Scientist: The target is an HTH hxlR-type domain-containing protein from Mycobacteriaceae: MFVAGRHVRSRPVRDVCALQAVLAIISNKWVPAVFEHLSGATELSYGDLYRRINGASRKMLSATLRNLVRDGLVQRSPRTGPPPQRVYYRLTNLGRSLVDSLDGLHAWADSHVHVIEAARQPRAD

The starting minibinder is: SIPWRIYVTLLPLAIIAKPILLRQARDMQRRGIGDPAEVQAAIEEHQQDIRDLKRWLAEALRRQ

Computed backbone of the complex, before any changes:
Amino acid sequence: MFVAGRHVRSRPVRDVCALQAVLAIISNKWVPAVFEHLSGATELSYGDLYRRINGASRKMLSATLRNLVRDGLVQRSPRTGPPPQRVYYRLTNLGRSLVDSLDGLHAWADSHVHVIEAARQPRAD
Amino acid sequence: SIPWRIYVTLLPLAIIAKPILLRQARDMQRRGIGDPAEVQAAIEEHQQDIRDLKRWLAEALRRQ
């Protein structure tokens, strides 16, 4: 084993662990709706998100947002000033890049499913 | 029709990811890792979430 002379990167990123961590984030059942709504707006108040995401309790939505903020995908911005004071949420640059990457996967699948189906045909080359 | 491209993209990925999380939670339960009541609640939540996500995906696809 020519550790120095074989395929470079002797210890690449642990792809399974990294991918699984990202999948765990997007596997929260409320994350798809949160990302959809925040992607369509510059920012939304907590109340706007709550009204738009049918079926989520306040506890569930708050926990989902807290985890997304912890992970750096969403930014929480309280507004100071006279009442009513609102808290606003938006995608961070990191959150936007994750959404864009997943959109790219979707677009690739849309563009290439016919090639995959054609490759499945039992045909001589 | 449904203008929800990101939602429709993410729901299948969430559905695919849930069995991985469910397997992890069941492994924790077998090994006695964590609070047993919390681990059992997580297992039940993952199972319910899979049902909900599949229903929501079916509904979203019907509206396209």

Colleague: All structures and effects here are computed predictions, not experimental measurements.

Scientist: What does I6L do in the binder's first helix?

Colleague: It is predicted to weaken binding greatly. I6 sits against the target's F35, E36, V99 and D103, and its backbone hydrogen-bonds to E36. With leucine, the binder has no reliable placement. Both side chains are hydrophobic and equal in size, so the position of the branch probably matters.

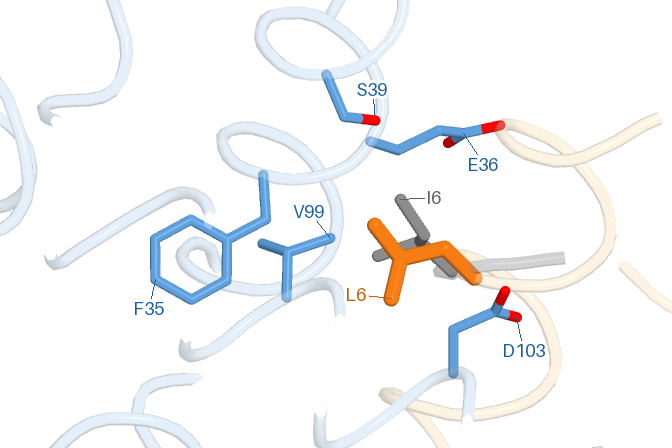
I6L near target F35, E36, V99 and D103, with the old side chain gray, the new one orange and target residues blue. Each close-up shows one of several predicted models, with close polar atoms joined by dashes; the description keeps to bonds found in a majority of the models.

Scientist: And A14N, farther along that helix?

Colleague: Predicted affinity falls sharply. A14 rests against target S27, whereas the asparagine candidate finds no convincing fit. A larger, polar side chain may be hard to accommodate so close to the target.

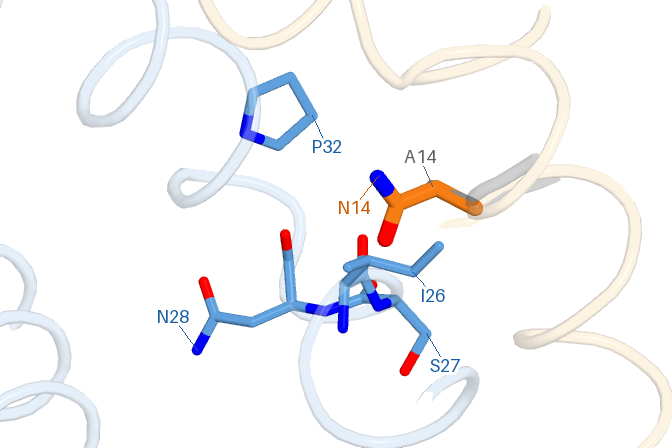
A14N overlaid on the earlier pose, near target I26, S27 and P32.

Scientist: What about D49M in the second helix?

Colleague: That candidate is far less likely to bind, by the model. D49 forms a salt bridge with target K29, and with methionine the whole complex becomes uncertain. Losing the negative charge is a plausible cause.

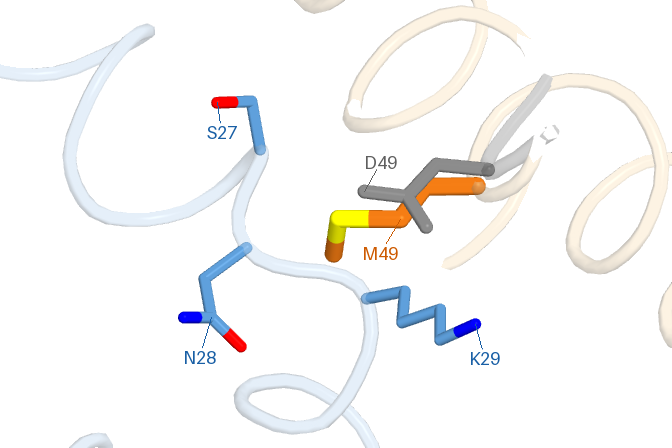
D49M overlaid on the earlier pose, near target S27, N28 and K29.

Scientist: Suppose it is D49E instead, together with L53N?

Colleague: The pair is predicted to impair binding severely, so the starting design remains our template. D49 and L53 both lie against target K29, and no dependable arrangement emerges without them. Glutamate keeps the charge but adds length, while asparagine removes hydrophobic surface. Either could be responsible.

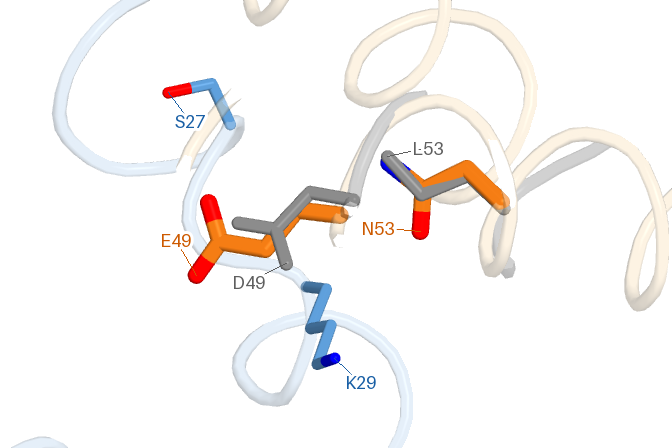
D49E and L53N overlaid on the earlier pose, near target S27 and K29.

Scientist: How does L10I fare, in the first helix?

Colleague: Predicted affinity rises, and this becomes the template. Isoleucine meets the same hydrophobic target residues as leucine: P32, F35 and L102. Elsewhere, binder P3 gains contact with target E36 and G40, while the backbones of I6 and Y7 lose their hydrogen bonds to E36. The new branching may seat the helix differently.

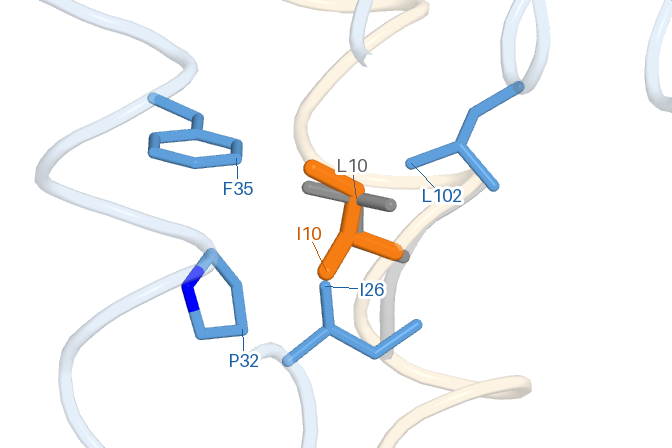
L10I among target I26, P32, F35 and L102.

Scientist: What happens with L11I and P19K in the same helix?

Colleague: Together they are predicted to improve binding, and both carry forward. Position 11 keeps its contact with target P32, and position 19 has no lasting contact before or after. Binder I10 now reaches target I26 and A17 reaches S27, though I6 leaves E36. Lysine generally suits a helix better than proline, but neither replacement can be credited separately.

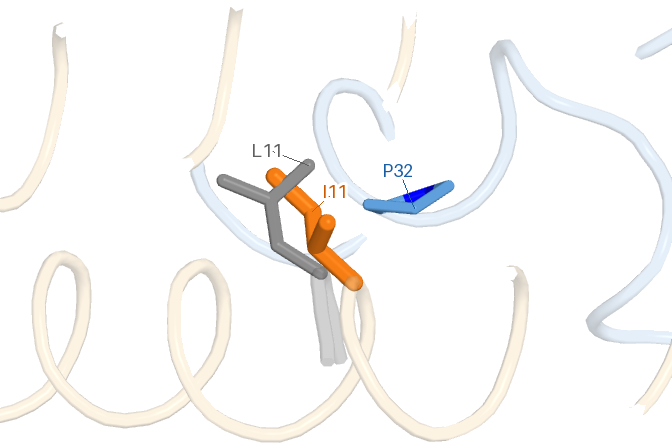
L11I beside target P32.

Scientist: And I2R, near the binder's N terminus?

Colleague: Predicted affinity is essentially unchanged, so the template stays. I2 grazes target D103, and the arginine finds no steady partner. Neighboring contacts shift both ways: the backbones of binder W4 and I6 gain hydrogen bonds to target E36, P3 leaves E36, and R5 trades contact with target H106 for D103.

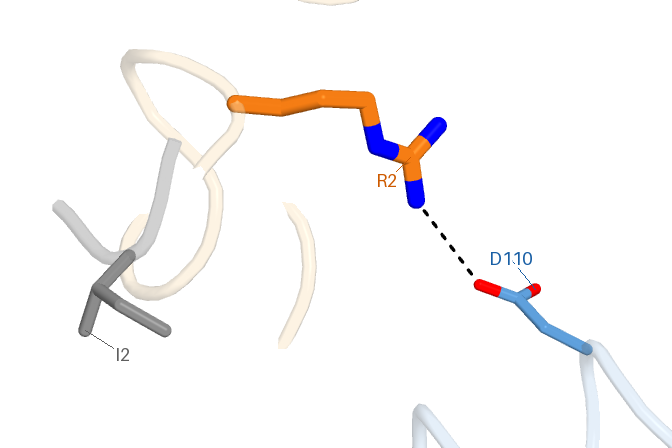
I2R near target D110, with the old binder overlaid on the new pose.

Scientist: What about Y7M and K18A in the first helix, plus E38A in the second?

Colleague: This candidate is predicted to diminish binding greatly, and it has no trustworthy placement. In the template, Y7 covers target P32, A33 and E36, K18 brushes S27, and E38 has no steady contact. Losing the broad aromatic ring is a reasonable suspect, but its effect cannot be separated from the others.

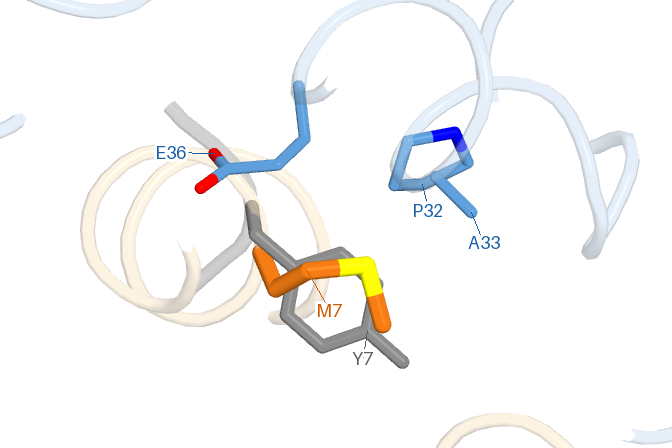
Y7M beside target P32, A33 and E36.

Scientist: What if I10L restores the leucine, alongside A14G?

Colleague: Predicted affinity falls steeply, and the template is kept. I10 nestles among target I26, P32, F35 and L102, while A14 skims I26 and P32. The candidate cannot be placed reliably. Reshaping that hydrophobic contact while adding a flexible glycine may unsettle the helix in this sequence.

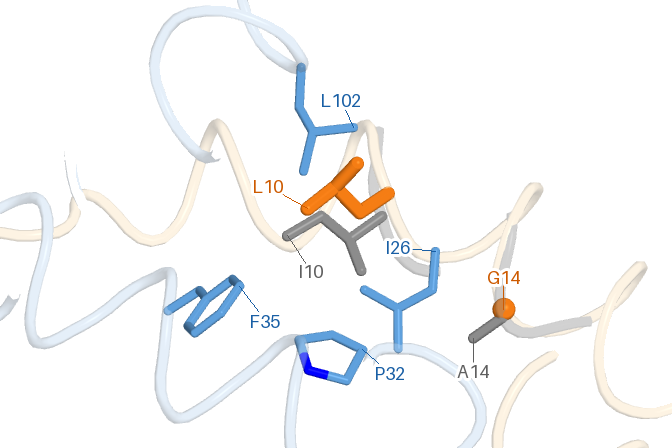
I10L and A14G overlaid on the earlier pose, near target I26, P32, F35 and L102.

Scientist: And A14G paired with nearby P12I?

Colleague: By the model, it is about as likely to bind as the template, and is not adopted. Position 12 stays off the target, and G14 lightly meets target I26 and S27 instead of I26 and P32. Binder R5 gains a backbone hydrogen bond to target H106, V8 reaches H106 and K18 settles against S27, while P3 leaves E36. Glycine is evidently tolerable in this combination.

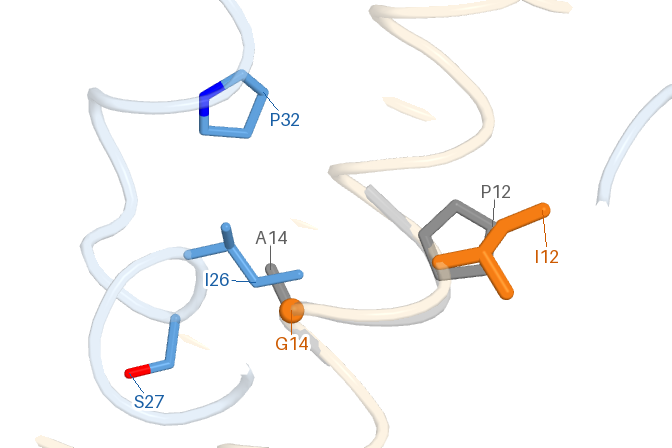
A14G and P12I, with target I26, S27 and P32.

Scientist: What does W56M do in the second helix?

Colleague: It is predicted to weaken binding, so tryptophan stays. W56 spans target K29 and W30, whereas methionine reaches only K29. Binder I6 also loses packing against target D103, as does D49 against K29, although A14 and K18 gain contact with S27. The large ring seems to provide reach that methionine lacks.

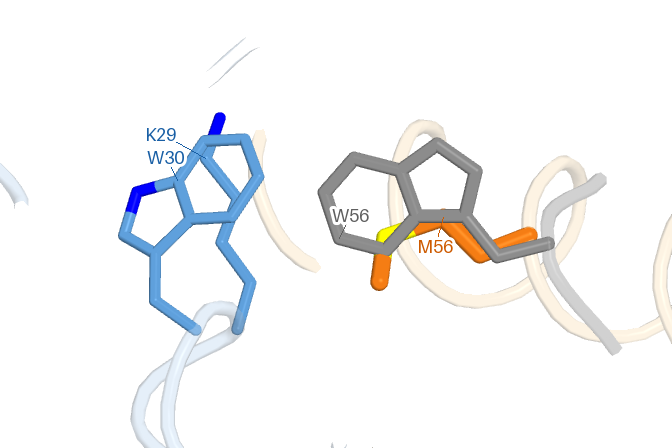
W56M beside target K29 and W30.

Scientist: How about I2R, I10L and A14G all together?

Colleague: The combination is predicted to strengthen binding and becomes the template. Where I2 only grazes target D103, R2 forms salt bridges with D100 and D103. L10 keeps the hydrophobic partners of I10, G14 just brushes target I26, and I6 gains L102.

I10L with A14G is strongly unfavorable without I2R, so arginine makes the difference in this background, despite changing little alone. Perhaps the other replacements let the helix sit where arginine can reach the acidic patch.

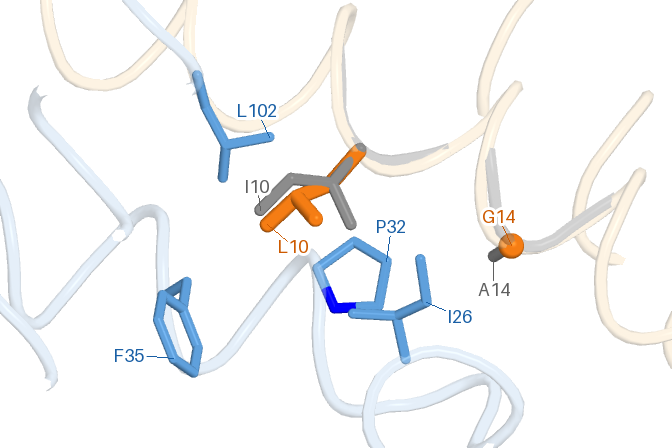
I10L and A14G among target I26, P32, F35 and L102.

Scientist: What comes of T9V in the first helix?

Colleague: The model makes it much less likely to bind, and T9 is retained. Threonine lies against target L102, while valine leaves the complex poorly defined. Their shapes are similar, which points to the hydroxyl. It may serve target H106, to which T9 hydrogen-bonds in the starting design, though that bond is not evident in this template.

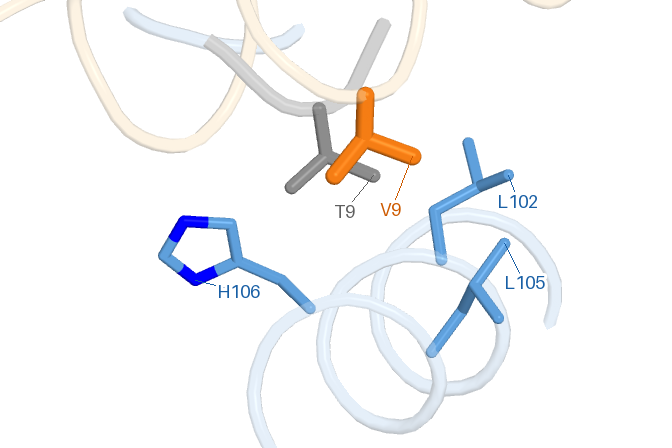
T9V near target L102, L105 and H106.

Scientist: And K18H, farther down the helix?

Colleague: Predicted affinity falls a long way, so lysine stays. K18 makes only glancing contact with target S27, yet the histidine candidate has no credible fit. So light a contact does not explain so large a loss.

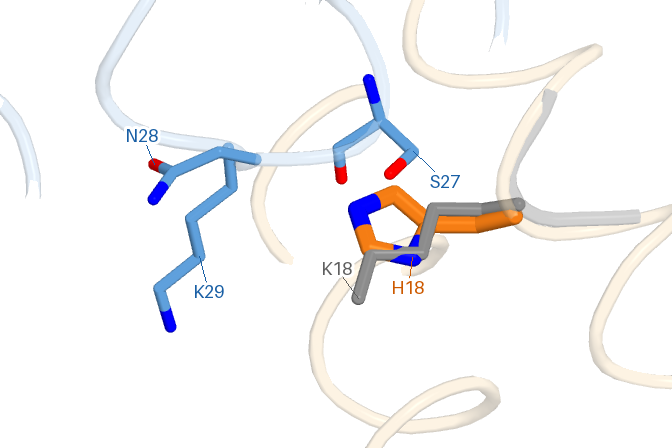
K18H overlaid on the earlier pose, near target S27, N28 and K29.

Scientist: Back at position 6, what about I6F?

Colleague: It is predicted to impair binding heavily and is dropped. I6 fits among target F35, V99, L102 and D103, and phenylalanine yields no dependable complex. Since leucine also fares poorly, this site appears to select for isoleucine's shape beyond simple hydrophobicity.

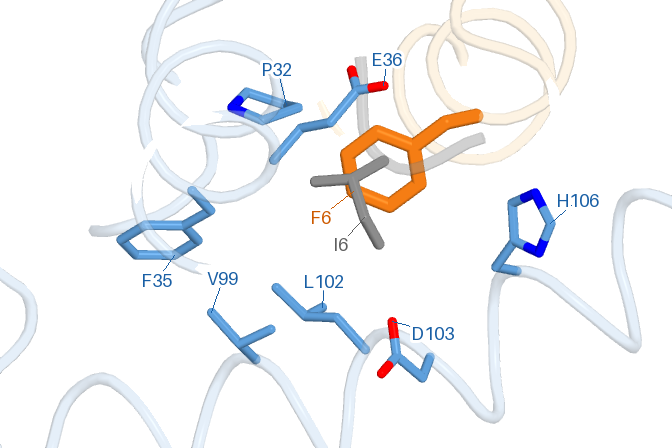
I6F among target F35, V99, L102 and D103.

Scientist: What does P12I do by itself on the current template?

Colleague: It is predicted to boost binding and is kept. Neither proline nor isoleucine makes steady contact with the target here, though binder R2 now also packs against target D103. The benefit is probably indirect: isoleucine supplies the backbone NH that proline lacks, which may steady the helix carrying most of the interface.

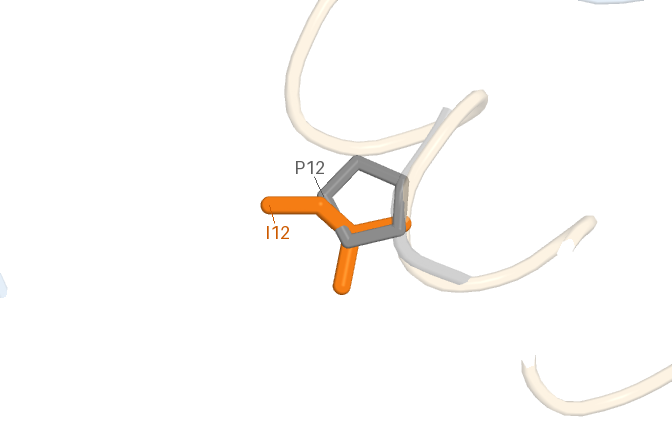
P12I, with no target residue close enough to draw.

Scientist: Which design is best overall?

Colleague: That last candidate, which by the model is far more likely to bind than the start and has a confidently predicted interface. It carries I2R, L11I, P12I, A14G and P19K, with leucine back at position 10: SRPWRIYVTLIILGIIAKKILLRQARDMQRRGIGDPAEVQAAIEEHQQDIRDLKRWLAEALRRQ

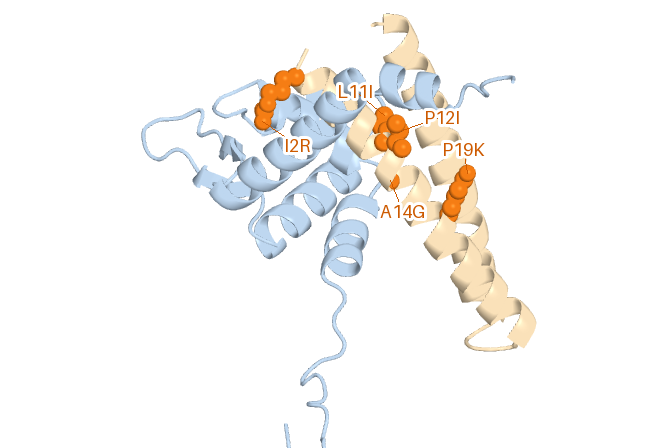
The final complex, with the target pale blue, the binder pale orange and side chains that differ from the start as orange spheres.

Scientist: So what does this target want from a binder?

Colleague: The predictions favor a helix with a closely fitted hydrophobic face. That means isoleucine at 6 against target F35 and V99, and leucine or isoleucine at 10, depending on the other residues, against I26, P32, F35 and L102. Binder Y7 and I11 cover target P32, L13 and A17 extend the face toward I26 and L23, and T9 offers a hydrogen bond to H106. Position 14 is best kept small, and position 12 free of proline.

They also favor complementary charges around that face: binder R2 and R5 at the target's D100 and D103 patch, and D49 and D52 at target K29. Binder L53 flanks that lysine, and the large ring of W56 reaches target W30.

They argue against leucine or phenylalanine at 6, valine at 9, asparagine at 14, histidine at 18, and methionine at 49 or 56. Even conservative replacements can be costly, and one that looks neutral alone can matter in combination.